Engineer: The target is the nickel-type superoxide dismutase maturation protease from Actinomycetes, possibly a single domain of it, and the binder is a nanobody.

Target sequence: MGATGDSAAPELRGPLVTVLVTGPSMVPTLRHGDSVLVRTGGRAVRPGDVVVAVFRSRPDLLVVKRAVRPQDGGWWLRGDNDLVADDSRAYGVADVRGRVLVRYWPRPGRMRRRRI

Starting design: EVQLVESGGGLVQPGGSLRLSCAASGRTSRIYVMAWYRQAPGKGRELVAGILDIGITNYADSVKGRFTISRDNAKNTLYLQMNSLRPEDTAVYYCAALVRPLTVFSLSDEEGYDYWGQGTLVTVSS

How does the nanobody sit?

Analyst: Every structure and binding outcome here is a prediction, with no measurement behind it. Numbering runs sequentially along each chain, without an antibody scheme.

In CDR1, Arg30 and Tyr32 lie against target Trp105. In CDR2, Leu52, Asp53, Ile54 and Ile56 cover a hydrophobic patch formed by target Leu37, Tyr104, Trp105 and Pro108. In CDR3, Thr103 and Phe105 pair backbone to backbone with a target strand at Leu20 and Thr18, while Val104 and Ser106 reach a target loop.

Engineer: Is changing arginine 30 to phenylalanine and valine 104 to tryptophan expected to increase affinity?

Analyst: No, a large decrease is expected. Arg30 rests on target Trp105 and hydrogen-bonds to the backbone of target Pro106, while Val104 touches target Pro10. The variant has no reliable pose. Phenylalanine cannot make that bond and tryptophan may crowd the loop, but their effects can't be separated.

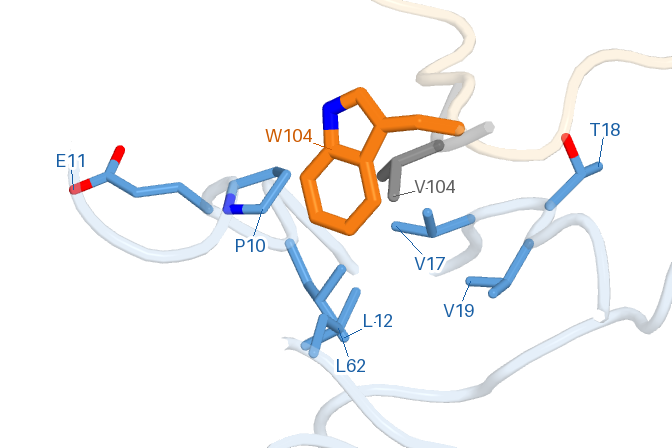
Valine 104 to tryptophan is laid onto the starting pose, with the old side chain gray, the new one orange and target residues, including Pro10 and Leu12, blue. These views use one predicted model apiece and draw its polar contacts as dashes; the text counts only contacts that most of the models share.

Engineer: Briefly, what is the expected effect of arginine 30 to methionine with aspartate 53 to tryptophan?

Analyst: They are expected to diminish binding greatly. Both original residues lean on target Trp105, and the variant cannot be placed with confidence. The cause could be arginine's missing hydrogen bond, the added bulk at 53, or both.

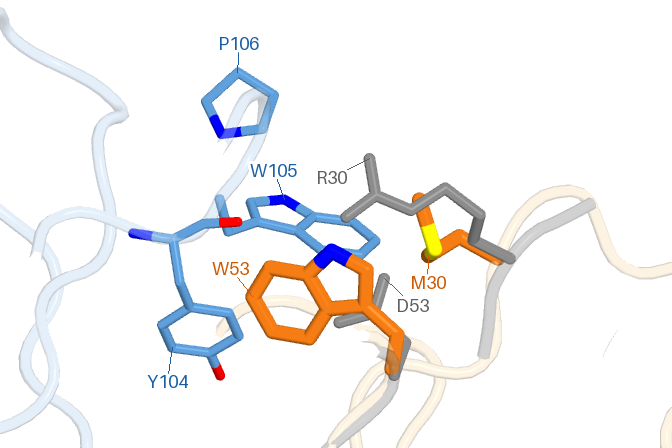
Arginine 30 to methionine and aspartate 53 to tryptophan are laid onto the starting pose beside target Tyr104, Trp105 and Pro106.

Engineer: Give a verdict on tyrosine 32 to isoleucine with phenylalanine 105 to tyrosine: tighter, looser or the same?

Analyst: Much looser, by prediction. Tyr32 hydrogen-bonds to target Thr18, Ser35 and Tyr104, which an isoleucine side chain cannot do, and Phe105 holds target Thr18 through its backbone. No dependable pose emerges, and either change could be responsible.

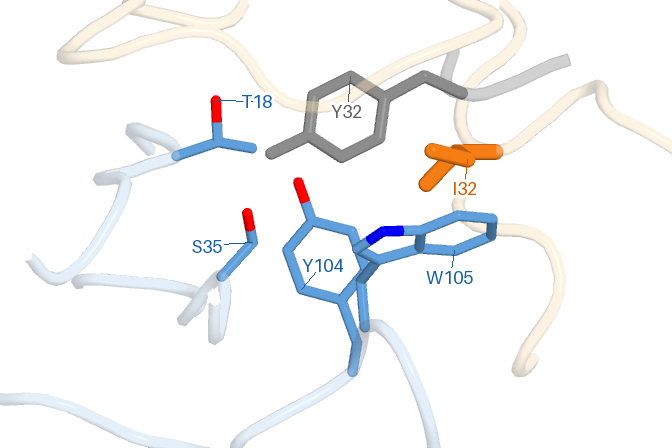
Tyrosine 32 to isoleucine is shown with target Thr18, Ser35, Tyr104 and Trp105.

Engineer: Is arginine 30 to isoleucine, alone, expected to raise affinity?

Analyst: No, a large drop is expected, with no settled pose. This round isolates Arg30, suggesting that the starting design relies on its long, polar side chain to reach target Trp105 and the Pro106 backbone.

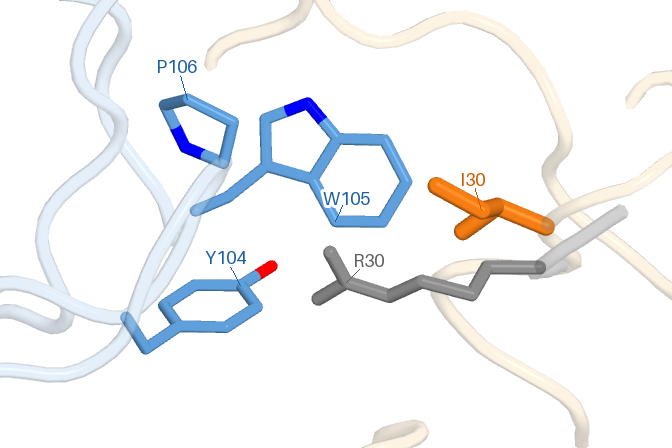
Arginine 30 to isoleucine is laid onto the starting pose near target Tyr104, Trp105 and Pro106.

Engineer: What should phenylalanine 105 to leucine do to binding?

Analyst: It is expected to weaken it sharply, leaving the pose uncertain. Phe105 bonds to target Thr18 through backbone atoms that leucine also has, so those contacts don't explain the loss.

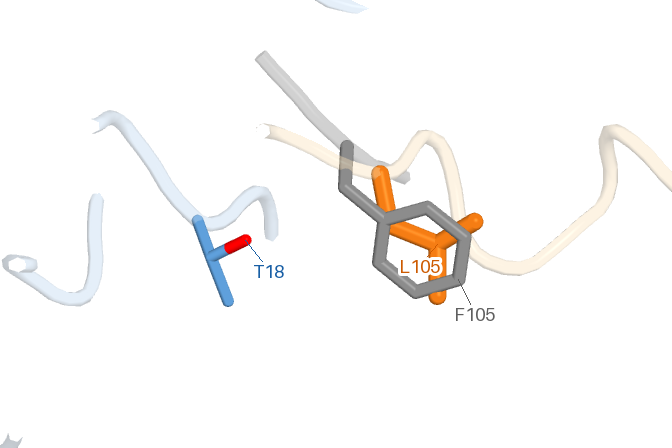
Phenylalanine 105 to leucine is laid onto the starting pose beside target Thr18.

Engineer: Tighter, looser or the same for aspartate 53 to glutamate with serine 106 to threonine?

Analyst: Far looser, as modelled. Asp53 touches target Trp105, and Ser106 nestles against target Arg13, bonding to its backbone. The variant finds no convincing pose. Each change keeps the chemistry but adds a carbon, so space may be tight at one or both sites.

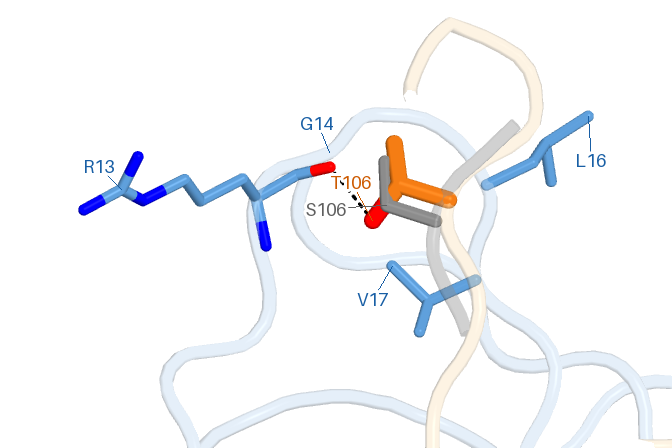
Serine 106 to threonine is shown with target Arg13, Gly14, Leu16 and Val17.

Engineer: Is threonine 103 to proline expected to increase affinity?

Analyst: Yes, an increase is expected, and this replaces the start as the working design. Both residues make the same backbone hydrogen bond with target Leu20. Proline's ring restricts the backbone, so it may hold CDR3 in a shape suited to pairing with that strand.

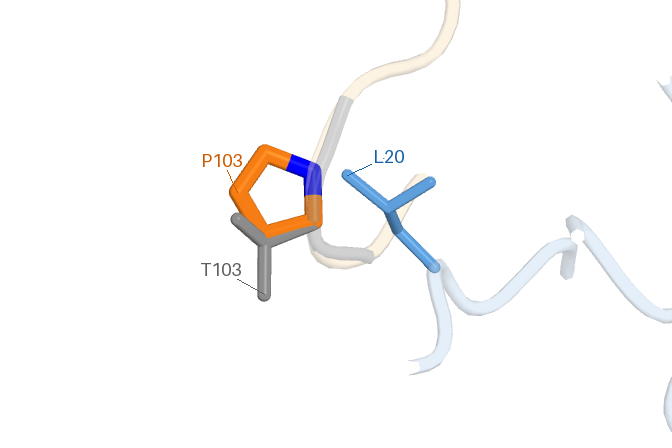
Threonine 103 to proline is shown beside target Leu20.

Engineer: What is the expected effect of valine 33 to leucine?

Analyst: It is expected to diminish binding greatly. Val33 only grazes target Tyr104, and leucine makes no lasting target contact. So small a difference hardly explains the result; leucine's shape may disturb the nanobody's own packing.

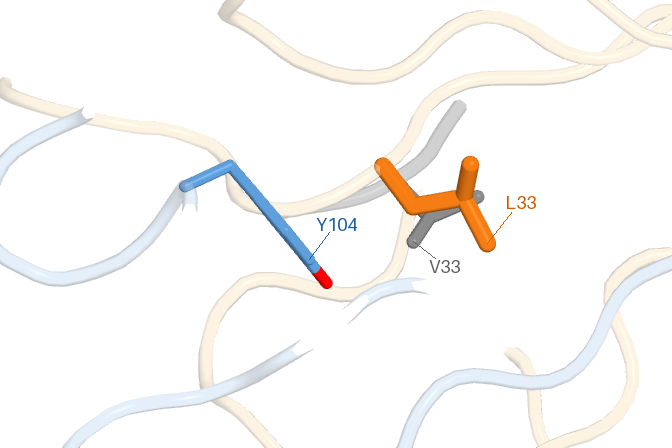
Valine 33 to leucine is shown near target Tyr104.

Engineer: What is the verdict on proline 103 to leucine?

Analyst: Looser, by prediction, so proline stays. The backbone bond to target Leu20 survives. With threonine and leucine both trailing proline, backbone restraint looks more useful here than a polar or larger side chain.

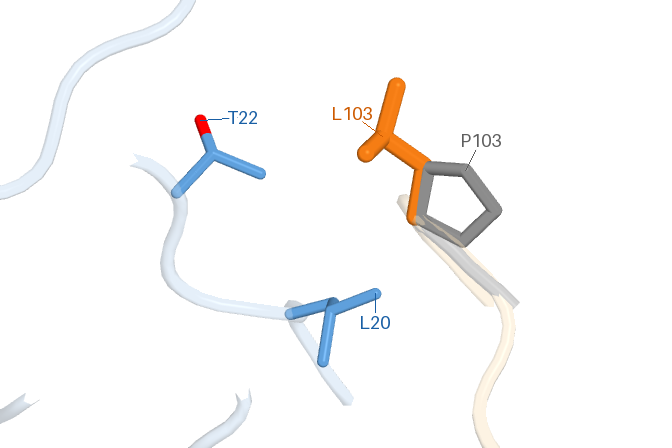
Proline 103 to leucine is shown with target Leu20 and Thr22.

Engineer: Is tyrosine 32 to tryptophan expected to improve affinity?

Analyst: No, a decrease is expected. In the working design, Tyr32 hydrogen-bonds to target Thr18 and Ser35. Tryptophan still lies against target Ser35, Tyr104 and Trp105, but trades those bonds for one to Tyr104 and loses touch with Thr18. The larger ring may fit this space less well.

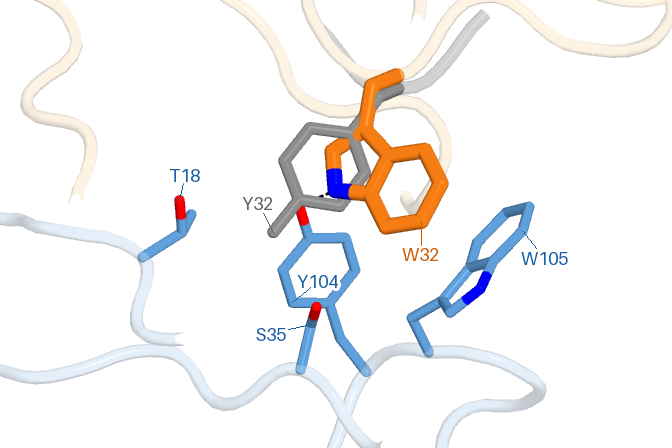
Tyrosine 32 to tryptophan is shown among target Thr18, Ser35, Tyr104 and Trp105.

Engineer: In short, what should valine 33 to isoleucine with aspartate 53 to asparagine do?

Analyst: They are expected to enhance binding, and both enter the working design. Asp53 rests against target Tyr104 and Trp105; asparagine keeps the Trp105 contact and hydrogen-bonds to the Tyr104 backbone, plausibly because its amide can donate a hydrogen. Ile33, branched near the backbone like valine, only brushes target Tyr104 and now Thr18.

Elsewhere, binder Pro101 gains contact with target Leu20, and binder Val104 with target Leu12. Tyr32 leaves target Thr18 and bonds to target Trp105, while Arg30 loses its bond to target Pro106. Neither change can take the credit alone.

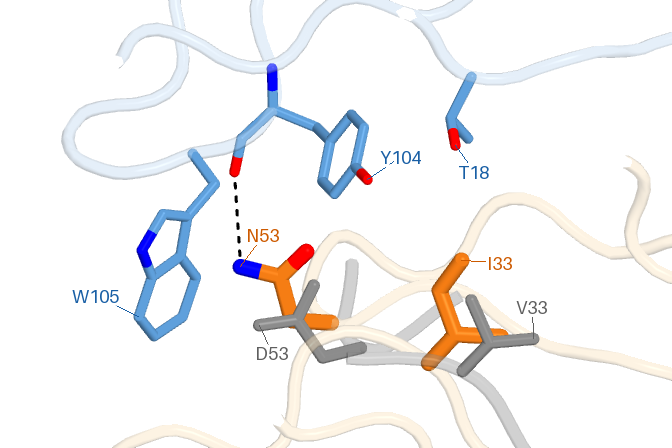
Valine 33 to isoleucine and aspartate 53 to asparagine are shown with target Thr18, Tyr104 and Trp105.

Engineer: Tighter, looser or the same for phenylalanine 105 to threonine?

Analyst: Much looser is the prediction, with no trustworthy pose. Again, the backbone bonds to target Thr18 don't account for it. Since leucine also fares badly, the phenyl ring may support the shape of CDR3.

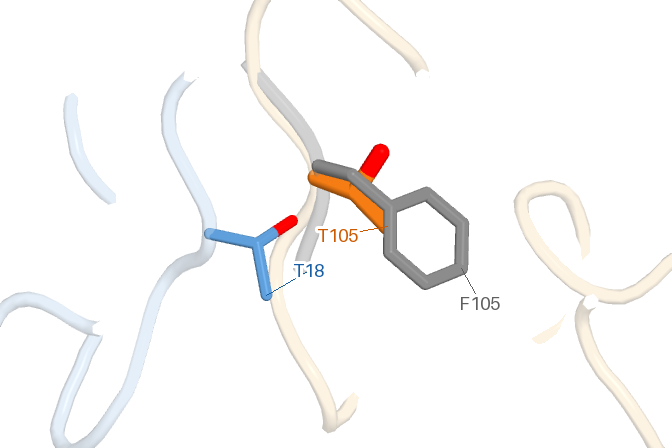
Phenylalanine 105 to threonine is shown beside target Thr18.

Engineer: Is isoleucine 54 to asparagine expected to increase affinity?

Analyst: No, a large decrease is expected. Ile54 sits against target Val102, Tyr104 and Pro108, whereas the variant cannot be reliably placed. A polar amide probably sheds water against that hydrophobic patch with little in return.

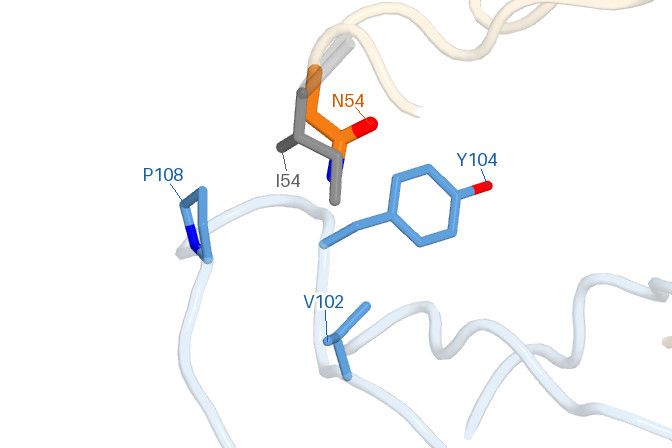
Isoleucine 54 to asparagine is shown with target Val102, Tyr104 and Pro108.

Engineer: What effect is expected from tyrosine 32 to leucine?

Analyst: It is expected to strengthen binding, and it joins the working design. By this round, Tyr32 engages only target Trp105. Leucine keeps that packing without the hydrogen bond, so a smaller hydrophobic side chain may now suffice. Binder Asn58 also gains contact with target Leu16, while Arg30 leaves target Trp105 and Val104 leaves target Leu12. Those shifts don't clearly explain the gain.

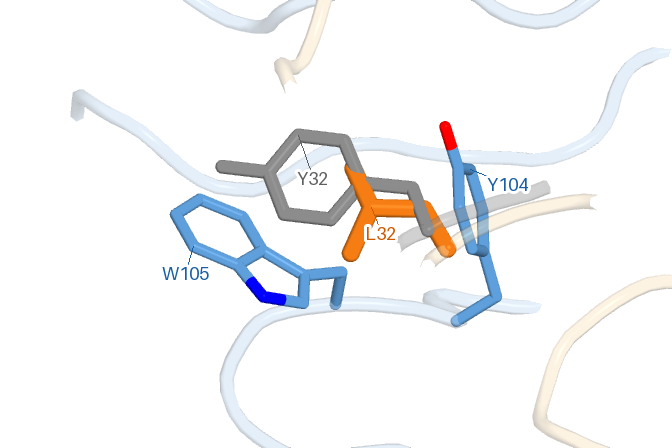
Tyrosine 32 to leucine is shown beside target Tyr104 and Trp105.

Engineer: And the verdict on proline 101 to arginine?

Analyst: About the same, as predicted, so proline stays. Arginine keeps the contacts with target Leu20 and Trp105 and adds hydrogen bonds to target Ser35 and the backbone of target Gly33. Binder Leu32 also reaches target Tyr104. The cost of ordering and dehydrating a flexible, charged side chain may cancel those gains.

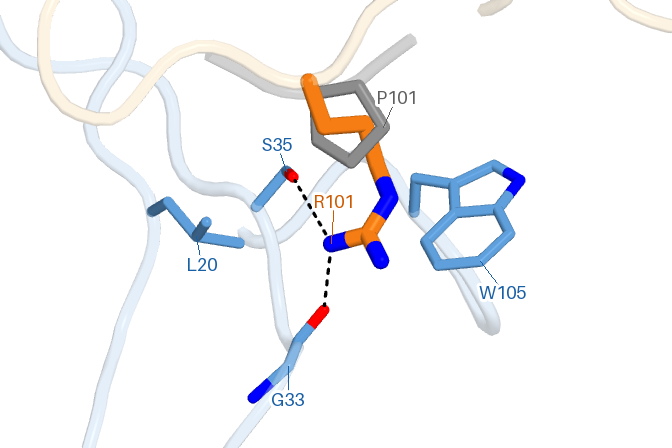
Proline 101 to arginine is shown with target Leu20, Gly33, Ser35 and Trp105.

Engineer: Which design ranks best overall?

Analyst: The one combining tyrosine 32 to leucine, valine 33 to isoleucine, aspartate 53 to asparagine and threonine 103 to proline. Its predicted binding is far better than the start's, and its interface is modelled with confidence.

Final design: EVQLVESGGGLVQPGGSLRLSCAASGRTSRILIMAWYRQAPGKGRELVAGILNIGITNYADSVKGRFTISRDNAKNTLYLQMNSLRPEDTAVYYCAALVRPLPVFSLSDEEGYDYWGQGTLVTVSS

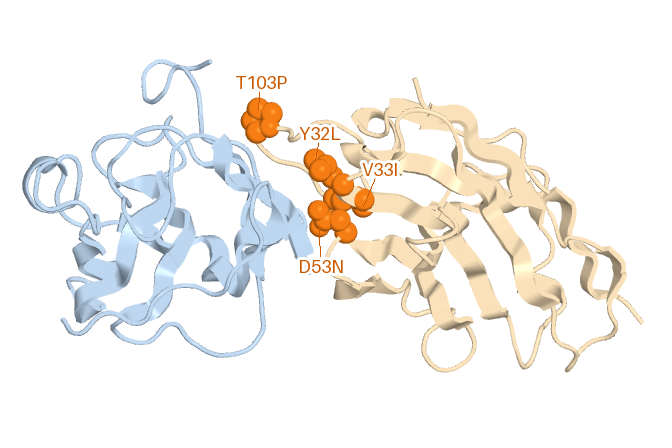
The whole final complex is shown with the target pale blue, the binder pale orange and the side chains that differ from the start as orange spheres.

Engineer: What does this target want from a binder?

Analyst: The predictions favor backbone pairing along its strand and hydrophobic cover beside it. Binder Pro103 and Phe105 pair with target Leu20 and Thr18, with rigid proline preferred at the first position and a phenyl ring at the second. Small Val104 and Ser106 meet the target loop at Pro10 and Arg13.

Aliphatic Leu52, Ile54 and Ile56 cover the patch around target Leu37 and Tyr104, and Asn58 touches target Leu16. Leu32 and Pro101 rest on target Trp105. A neutral amide at binder position 53 bonds to the target's Tyr104 backbone, though its benefit is seen only together with Ile33.

The predictions disfavor polar asparagine at binder position 54, tryptophan at 32, leucine at 33 or 103, and replacing Phe105. They also favor keeping Arg30 while it holds target Trp105 and Pro106, although it has neither contact in the final design. As arginine at 101 shows, extra hydrogen bonds need not improve predicted binding.